Substitutions in an antibody Fv directed at a bacterial RNA-binding protein

The target is an RNA-binding protein from Alphaproteobacteria: MAEPTQSVRLDVWLWRARFFKTRALSAQMCESGHVRLERFGLVNRVDKSSQAVKPGDRLIFALGTRLIDIEILDTGERRGPAPEARTLYQAKASV

The starting Fv has heavy (HC) and light (LC) chains, each numbered sequentially: VH: QVQLQQWGAGLLKPSETLSLTCAVYGGSFSDYSWSWIRQPPGKGLEWIGEIINGESPLYNPSLKSRVTMSVDTSKNQFSLKVSSVTAADTAVYFCARTSVQPGDGMVWGKGTTVTVSS VL: QSVLTQPPSASGTPGQRVSISCSGSSSNIEIFGVWWYQQLPGTAPKLLIFLDNKRPSGVPDRFSGSKSGTSASLAISGLRSEDEADYYCAALFIGISYQVFGTGTKVTVL

In silico complex, binder last:
């Protein structure tokens, strides 16, 4: 039986992936209007922390002084240690 | 509570290598990123590079060919080298603890004035 | 295009409101947001505003930020003599992996 494809709230996913230390910081970033989500070749501004994301989605945003441009590989199940978190996504070339 | 102390030679001749060191006191070294930023006299701020312990440095592309950053975790220090300096490298150089989290306080060193004579 | 442009100077008297603009583009401020730094004379910069309008702990609420499309503004209300400093906006740019600082604005308190 194939495992069902899961989606997760963007604020939760960013926290699981260890881009943000707390859910509150992650939600603040999502609500800032400064996260771009690409899905099916369409790029949209994220406005809500509850935005659903899933494997194959591309996220583009600033993390402090760093450009983050990644593809989501897995929604994950928890905020694990850093090596586990890095398996949830892969880097993309700069646009 | 965390403090940065920085040092290095302040007067250089063209073609020499600038070498600066920043020591970190009163805080965790491994949980933050560490940056060098410079400011030419009367001019704005220019980011040089950033390093996280155990990862490859990220450098300003306009300087990348001449810049090396390194970390010495046994001494809680990080360092900057800029090779082949010219008068254009004259600036105040700041080390800083930066965070990958928005809104965390940045902690800056006091700056080291570097002058490249002509 | 590779530059965040600020006026070179701004001034006010104590108690007044001073605003500083930062002109960017759709490839930087609009996408990534804006940060503001204060640099008091002879000191290192300190973060005043992040993500357009948010203040770190310890920054007084008389400092406020806003953004509209590709432009941003820092406002200082109730201007005080200790606010005399250089102010820099900053942002990431598409294709540039590091934060770019604006041209800087010197604020003078008259």
């Amino acid at each position: 039986m194939a495992e069902p494809t899961q989606s997760v709230r963007l604020d939760v996913w960013l926290w699981r992936a260890r881009f943000f230390k707390t859910r509150a910081l992650s939600a603040q970033m999502c609500e800032s209007g400064h996260v771009r989500l690409e899905r099916f070749g369409l790029v949209n501004r994220v406005d809500k922390s509850s935005q659903a994301v899933k494997p194959g989605d591309r996220l583009i945003f600033a993390l402090g002084t760093r450009l983050i441009d990644i593809e989501i590989l897995d929604t994950g199940e928890r905020r694990g240690p850093a090596p586990e978190a890095r398996t949830l996504y892969q880097a993309k070339a700069s646009v | 509570q965390v403090q940065l102390q920085q040092w290095g030679a302040g007067l250089l001749k063209p073609s020499e290598t600038l070498s600066l060191t920043c020591a970190v006191y009163g805080g965790s070294f491994s949980d933050y990123s560490w940056s060098w930023i410079r400011q030419p006299p009367g001019k704005g701020l220019e980011w040089i590079g950033e390093i996280i312990n155990g990862e490859s440095p990220l450098y300003n592309p306009s300087l990348k060919s001449r810049v090396t950053m390194s970390v010495d975790t046994s001494k809680n220090q990080f360092s900057l080298k800029v090779s082949s300096v010219t008068a254009a490298d004259t600036a105040v150089y700041f080390c800083a603890r930066t965070s990958v989290q928005p809104g965390d306080g940045m902690v800056w060193g006091k700056g080291t004035t570097v002058t490249v004579s002509s | 295009q590779s530059v965040l442009t600020q006026p070179p100077s701004a001034s006010g008297t104590p108690g007044q409101r001073v605003s500083i603009s930062c002109s960017g583009s759709s490839s930087n401020i609009e996408i990534f947001g804006v940060w503001w730094y204060q640099q008091l004379p002879g000191t290192a910069p300190k973060l005043l505003i992040f993500l357009d309008n948010k203040r770190p702990s310890g920054v007084p609420d008389r400092f406020s930020g806003s953004k509209s499309g590709t432009s941003a503004s820092l406002a200082i209300s109730g201007l005080r003599s200790e606010d005399e400093a250089d102010y820099y906006c900053a942002a990431l740019f598409i294709g540039i992996s590091y934060q770019v600082f604006g041209t800087g604005t010197k604020v003078t308190v008259l």

All structures and binding effects described here, however plausible, are computed predictions rather than measurements.

If you make HC V100L in the starting Fv, predicted binding stays roughly where it is. HC Val100, in CDR-H3, rests against target Leu63, and the longer leucine keeps that hydrophobic contact without finding another partner. The starting design remains the parent sequence, meaning the best design so far, on which each variant is built and against which it is judged.

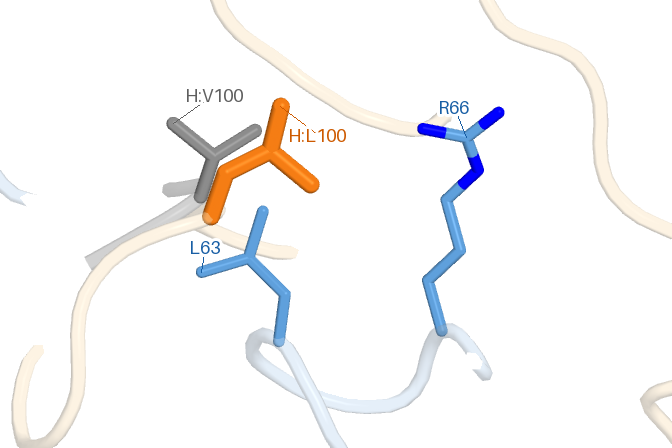
HC V100L is shown near target Leu63 and Arg66, with the old side chain gray, the new one orange and target residues blue. In every panel, a dashed line is a polar contact in that particular model; the text follows the consensus of the predictions, so the two can differ.

Summed up in a word, the predicted effect of HC I52G is neutral. HC Ile52, in CDR-H2, lies against target Arg66, and glycine has no side chain to maintain that contact. However, HC Ser33 gains a hydrogen bond to the same arginine, which may compensate. The substitution is not kept.

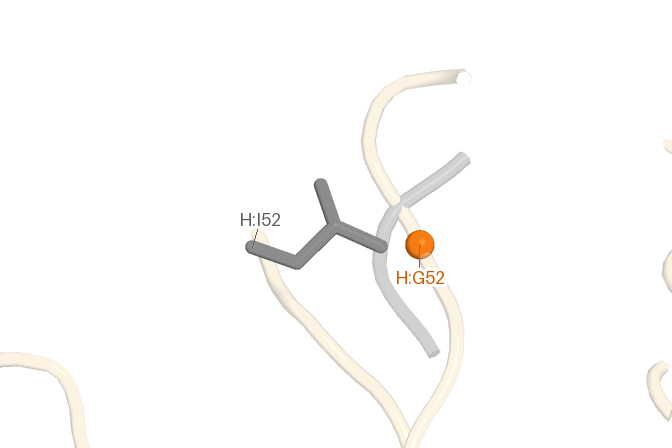
HC I52G is shown with the old binder superimposed on the new pose.

Once HC Q101N + LC G33L + LC L51D is introduced, the Fv is predicted to bind neither much more tightly nor much more weakly. In CDR-H3, HC Gln101 touches target Phe20 and Lys21 and hydrogen bonds to the backbone of Phe19 and Lys21, whereas the shorter asparagine has no lasting contact. In CDR-L1, LC Leu33 leans on target His34 in place of the glycine's backbone hydrogen bond. In CDR-L2, LC Asp51 gives up the leucine's contact with target Met29 and finds no steady partner. A neutral total can conceal opposing effects, so none of these substitutions is shown to be harmless. The parent sequence stands.

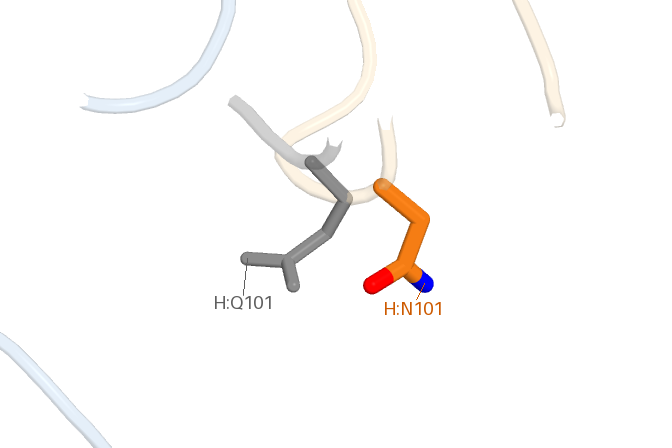
HC Q101N is shown with the old binder superimposed on the new pose.

Against the target, LC L51D alone makes for a better predicted binder. The leucine's contact with target Met29 gives way to a hydrogen bond between the aspartate and target His34, whose imidazole ring is a natural partner for a carboxylate. Elsewhere, HC Pro102 meets target Leu25, and HC Leu58 and Pro61 meet the target's terminal Val95, while HC Gln101 loses its bond to target Phe19. The new hydrogen bond plausibly contributes to the gain, although its absence in the preceding variant suggests that it depends on its surroundings. This variant becomes the parent sequence.

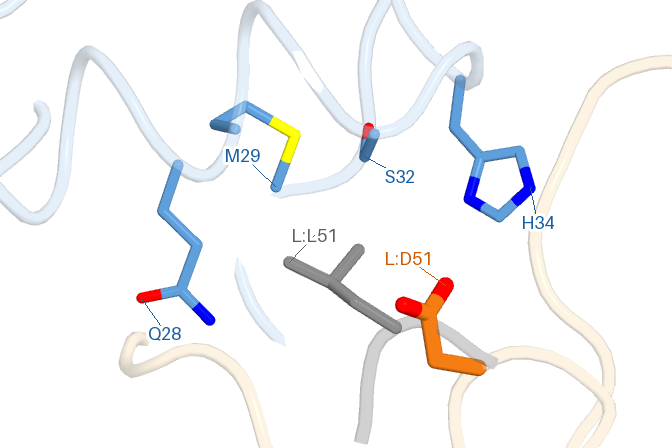
LC L51D is shown with target Gln28, Met29, Ser32 and His34.

The model estimates that HC V100I + LC I31L + LC Q99M diminishes binding. Each new residue keeps its predecessor's partner: HC Ile100 touches target Leu63, LC Leu31 in CDR-L1 touches target Arg36 and adds a backbone hydrogen bond, and LC Met99 in CDR-L3 stays on target Thr65. Polar contacts appear around target Thr65 and Arg66, but packing is lost at Leu25, Gly64 and Val95. The altered shapes may disturb the wider fit, though no single substitution can be blamed. All three are dropped.

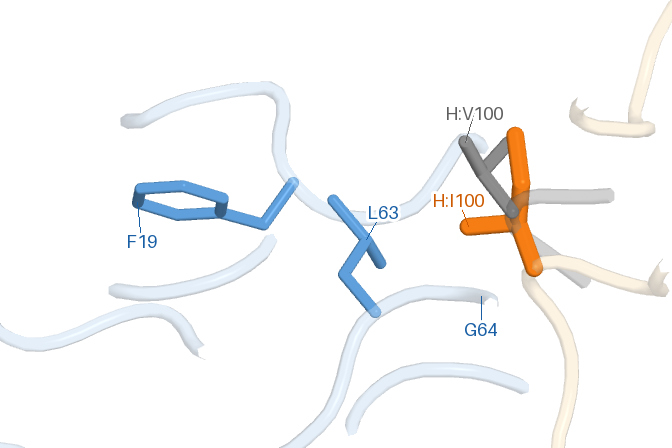
HC V100I is shown with target Phe19, Leu63 and Gly64.

Here is what LC L92F does to this binder: it lowers predicted affinity. LC Leu92, in CDR-L3, nestles against target Ala62, Thr65, Arg66 and Leu67, around a turn between two strands. Phenylalanine reaches the same residues, but LC Trp35 loses contact with target Gly64 and Thr65. A reasonable inference is that the rigid ring is too bulky here and hinders neighboring contacts. Leucine is retained.

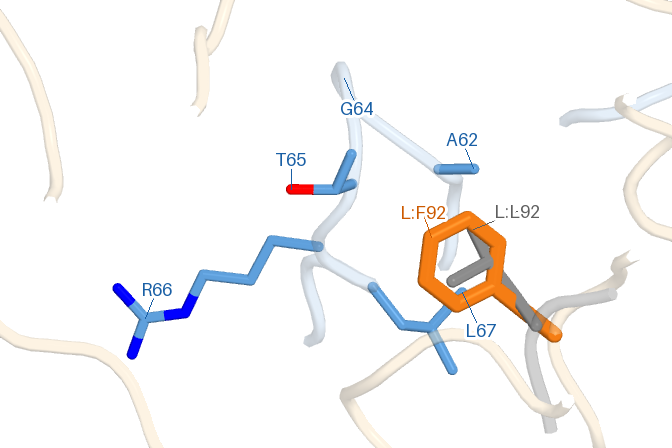
LC L92F is shown with target Ala62, Gly64, Thr65, Arg66 and Leu67.

If you make LC I31L + LC D51G + LC Q99M, computed binding goes down. LC Leu31 and Met99 preserve the contacts with target Arg36 and Thr65, but LC Gly51 only grazes target His34, and the aspartate's hydrogen bond is gone. That loss is a tempting explanation. However, the other two substitutions also appear in an earlier unfavorable variant that retains LC Asp51, so the cause cannot be assigned to glycine alone. The parent sequence is unchanged.

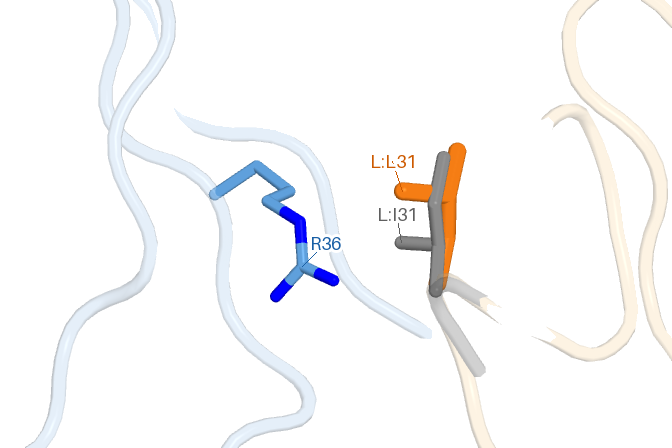
LC I31L is shown with target Arg36.

In a word, the prediction for HC T98Q is worse. HC Thr98, in CDR-H3, touches target Thr65, and the longer glutamine reaches Gly64 as well. Meanwhile, LC Asp51 loses its hydrogen bond to target His34, LC Ile94 leaves target Ile60, and LC Tyr98 leaves target Val95. Accommodating a larger residue at the turn appears to cost more elsewhere than it gains locally, and threonine stays.

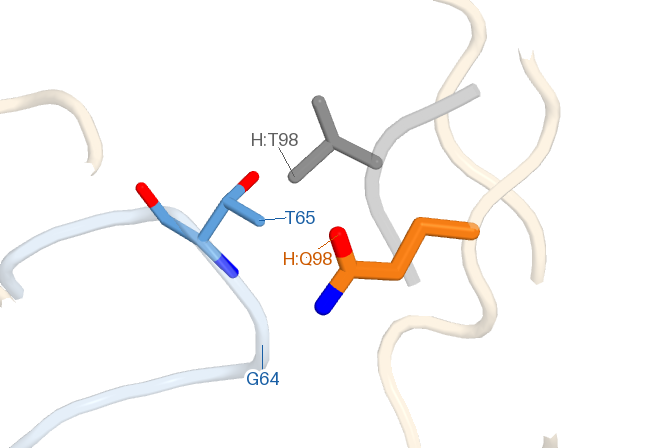
HC T98Q is shown with target Gly64 and Thr65.

Once HC V100L is introduced into the parent sequence carrying LC L51D, the Fv becomes a tighter predicted binder. Leucine, like valine, rests on target Leu63. Around it, HC Glu55 gains a salt bridge to target Arg66 and HC Thr98 reaches target Gly64, while some packing is lost, including that of LC Leu92 with target Thr65. The same substitution is neutral in the starting design, so its benefit seems to depend on the fit established with LC Asp51. The local contact alone does not explain it. HC Leu100 is carried forward.

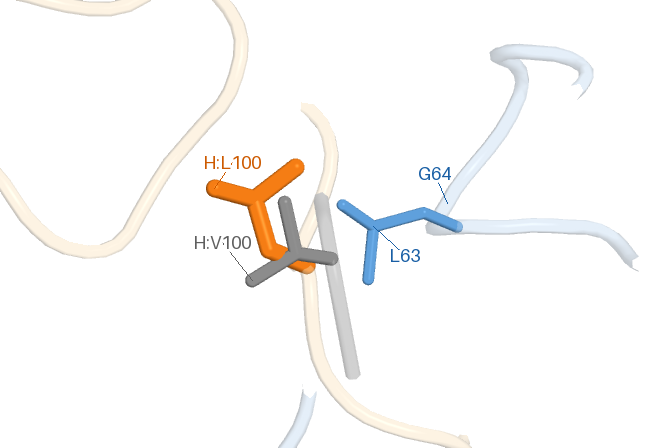
HC V100L is shown with target Leu63 and Gly64.

Here is what LC L92R does: it sharply lowers predicted affinity. Leucine sits against target Ala62, Arg66 and Leu67, whereas with arginine the complex cannot be modelled reliably, so the new contacts are unknown. A long, positive side chain would probably be ill suited to a largely nonpolar site beside another arginine. Together with the phenylalanine result, this suggests a need for a hydrophobic residue of moderate size. The variant is discarded.

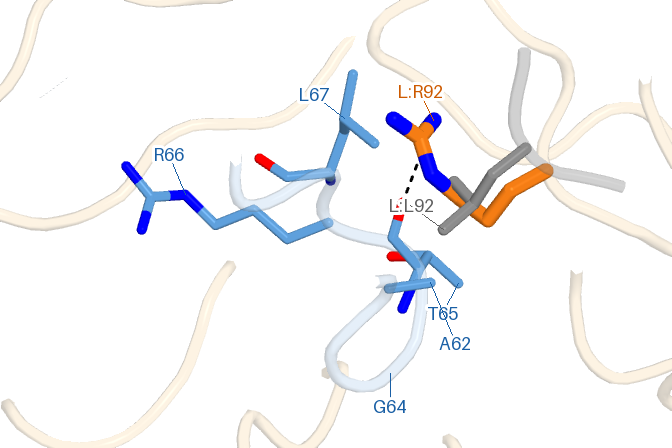
LC L92R is shown with target Ala62, Gly64, Thr65, Arg66 and Leu67.

Against the target, HC S56P + LC F32M + LC S97P makes for a better binder in the calculations. HC position 56, in CDR-H2, has no stable target contact before or after. In CDR-L1, LC Met32 keeps the phenylalanine's contacts with target Phe61 and Leu67 but not Ile60. In CDR-L3, LC Pro97 preserves the serine's main-chain hydrogen bond with target Leu67. In addition, LC Ile31 gains a backbone hydrogen bond with target Arg36, and LC Leu92 regains target Thr65 as HC Thr98 leaves it. The prolines may stiffen their loops, and flexible methionine may settle well against the strands, but their contributions cannot be separated. All three enter the parent sequence.

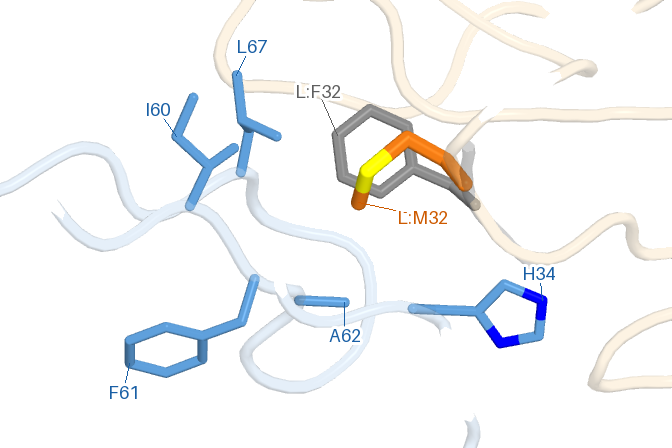
LC F32M is shown with target His34, Ile60, Phe61, Ala62 and Leu67.

The model estimates that HC Q101G greatly diminishes binding. The glutamine lies along target Phe20, Lys21 and Leu25 and hydrogen bonds to the Lys21 backbone. Glycine merely brushes target Phe20, and the neighboring HC Pro102 loses target Leu25. Glutamine seems to supply both reach and a polar tip. The earlier asparagine variant also loses the contacts at this position without a net penalty, perhaps because its accompanying substitutions compensate. HC Gln101 is retained.

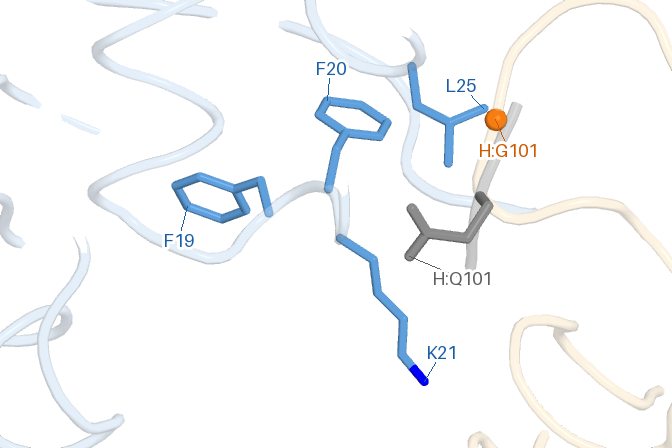
HC Q101G is shown with target Phe19, Phe20, Lys21 and Leu25.

If you make HC E55K, expected binding goes down. In the current parent sequence, this CDR-H2 glutamate has no persistent target contact. Lysine forms a hydrogen bond to the backbone of target Arg18, and the Fv shifts on the target. New hydrogen bonds reach target Thr65, but HC Asp31 separates from target Lys21, and HC Gln101 loses its Phe20 contact and its bond to Lys21. These losses may outweigh the new bonds, and the substitution is not adopted.

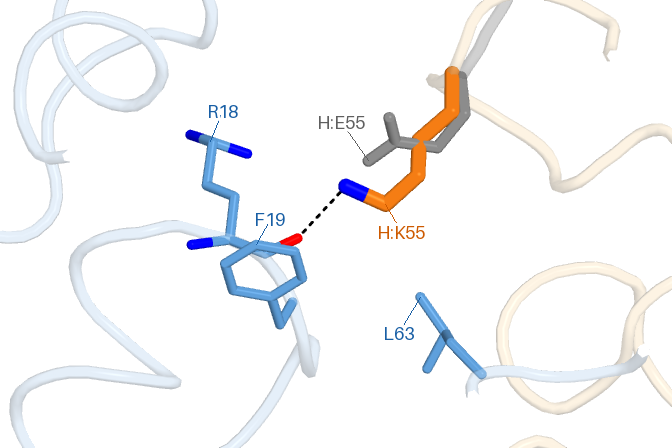
HC E55K is shown with target Arg18, Phe19 and Leu63, the old binder being superimposed on the new pose.

The word for the predicted effect of LC I31T is neutral. Both isoleucine and threonine lie against target Arg36 and make a backbone hydrogen bond with it. Both also branch at the beta carbon, so similar shape may be sufficient despite the change in polarity. The parent sequence keeps isoleucine.

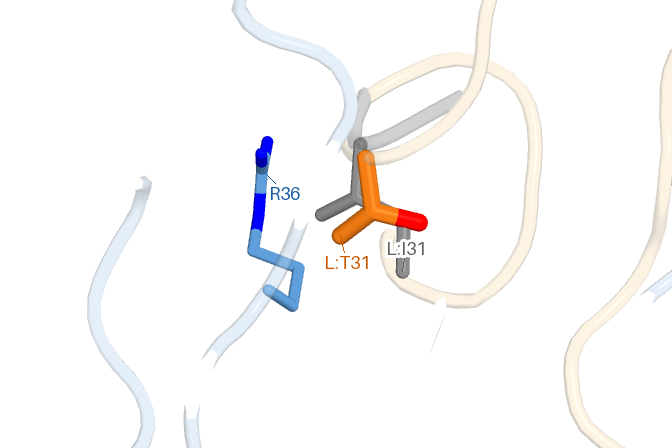
LC I31T is shown with target Arg36.

Once HC S30D + HC E55K + LC M32F is introduced, the Fv is predicted to bind about as tightly as before. Neither HC position 30, in CDR-H1, nor HC position 55 holds a target contact before or after. LC Phe32 touches target Ile60 and Leu67 where methionine touches Phe61 and Leu67, and LC Ile31 loses its hydrogen bond with target Arg36. HC Lys55 does not engage target Arg18 here, which suggests that its earlier penalty depends on context. The variant is not carried forward.

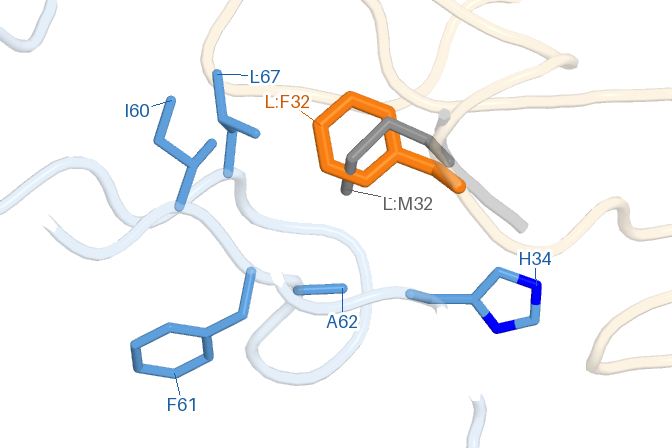
LC M32F is shown with target His34, Ile60, Phe61, Ala62 and Leu67.

The best design overall carries HC S56P + HC V100L + LC F32M + LC L51D + LC S97P. It is predicted to bind far better than the starting Fv, and its interface is modelled with confidence.

Its sequence is: VH: QVQLQQWGAGLLKPSETLSLTCAVYGGSFSDYSWSWIRQPPGKGLEWIGEIINGEPPLYNPSLKSRVTMSVDTSKNQFSLKVSSVTAADTAVYFCARTSLQPGDGMVWGKGTTVTVSS VL: QSVLTQPPSASGTPGQRVSISCSGSSSNIEIMGVWWYQQLPGTAPKLLIFDDNKRPSGVPDRFSGSKSGTSASLAISGLRSEDEADYYCAALFIGIPYQVFGTGTKVTVL

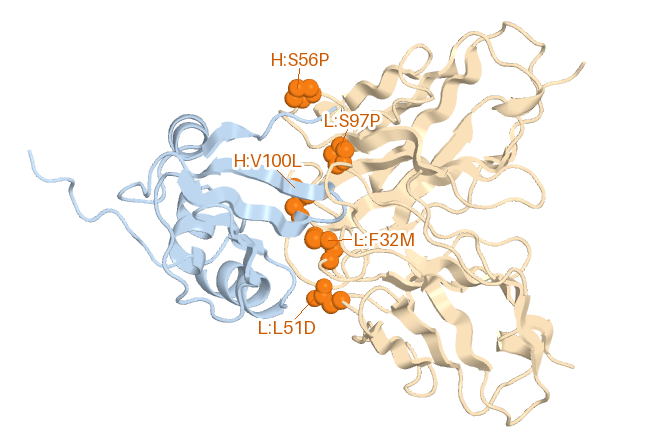
The whole final complex is shown with the target pale blue, the binder pale orange and side chains that differ from the start as orange spheres.

The predictions favor a binder that fits closely around the target's strands and turn from Ile60 to Leu67. Medium-sized hydrophobic side chains suit this surface: LC Leu92 at the turn, HC Leu100 on target Leu63, LC Met32 on target Phe61 and Leu67, and LC Ile94 on target Ile60. LC Pro97 and Gln99 add main-chain hydrogen bonds, and HC Glu50 pairs with target Arg66. The methionine and the two introduced prolines are supported only as a group.

Around target Phe20, Lys21 and Leu25, the predictions favor a long, polar glutamine at HC position 101, supported by HC Pro102 and by a salt bridge from HC Asp31 to the lysine. Near target His34 they favor aspartate over leucine at LC position 51, although in the final complex it is LC Asp52 that holds the hydrogen bond.

Above all, the predictions argue against arginine at LC position 92 and glycine at HC position 101. They also disfavor added bulk at the turn, as with LC Phe92 or HC Gln98, and HC Lys55 introduced alone. Each of these three gains a contact while losing others, so a substitution is best judged across the whole interface and in the sequence that will carry it.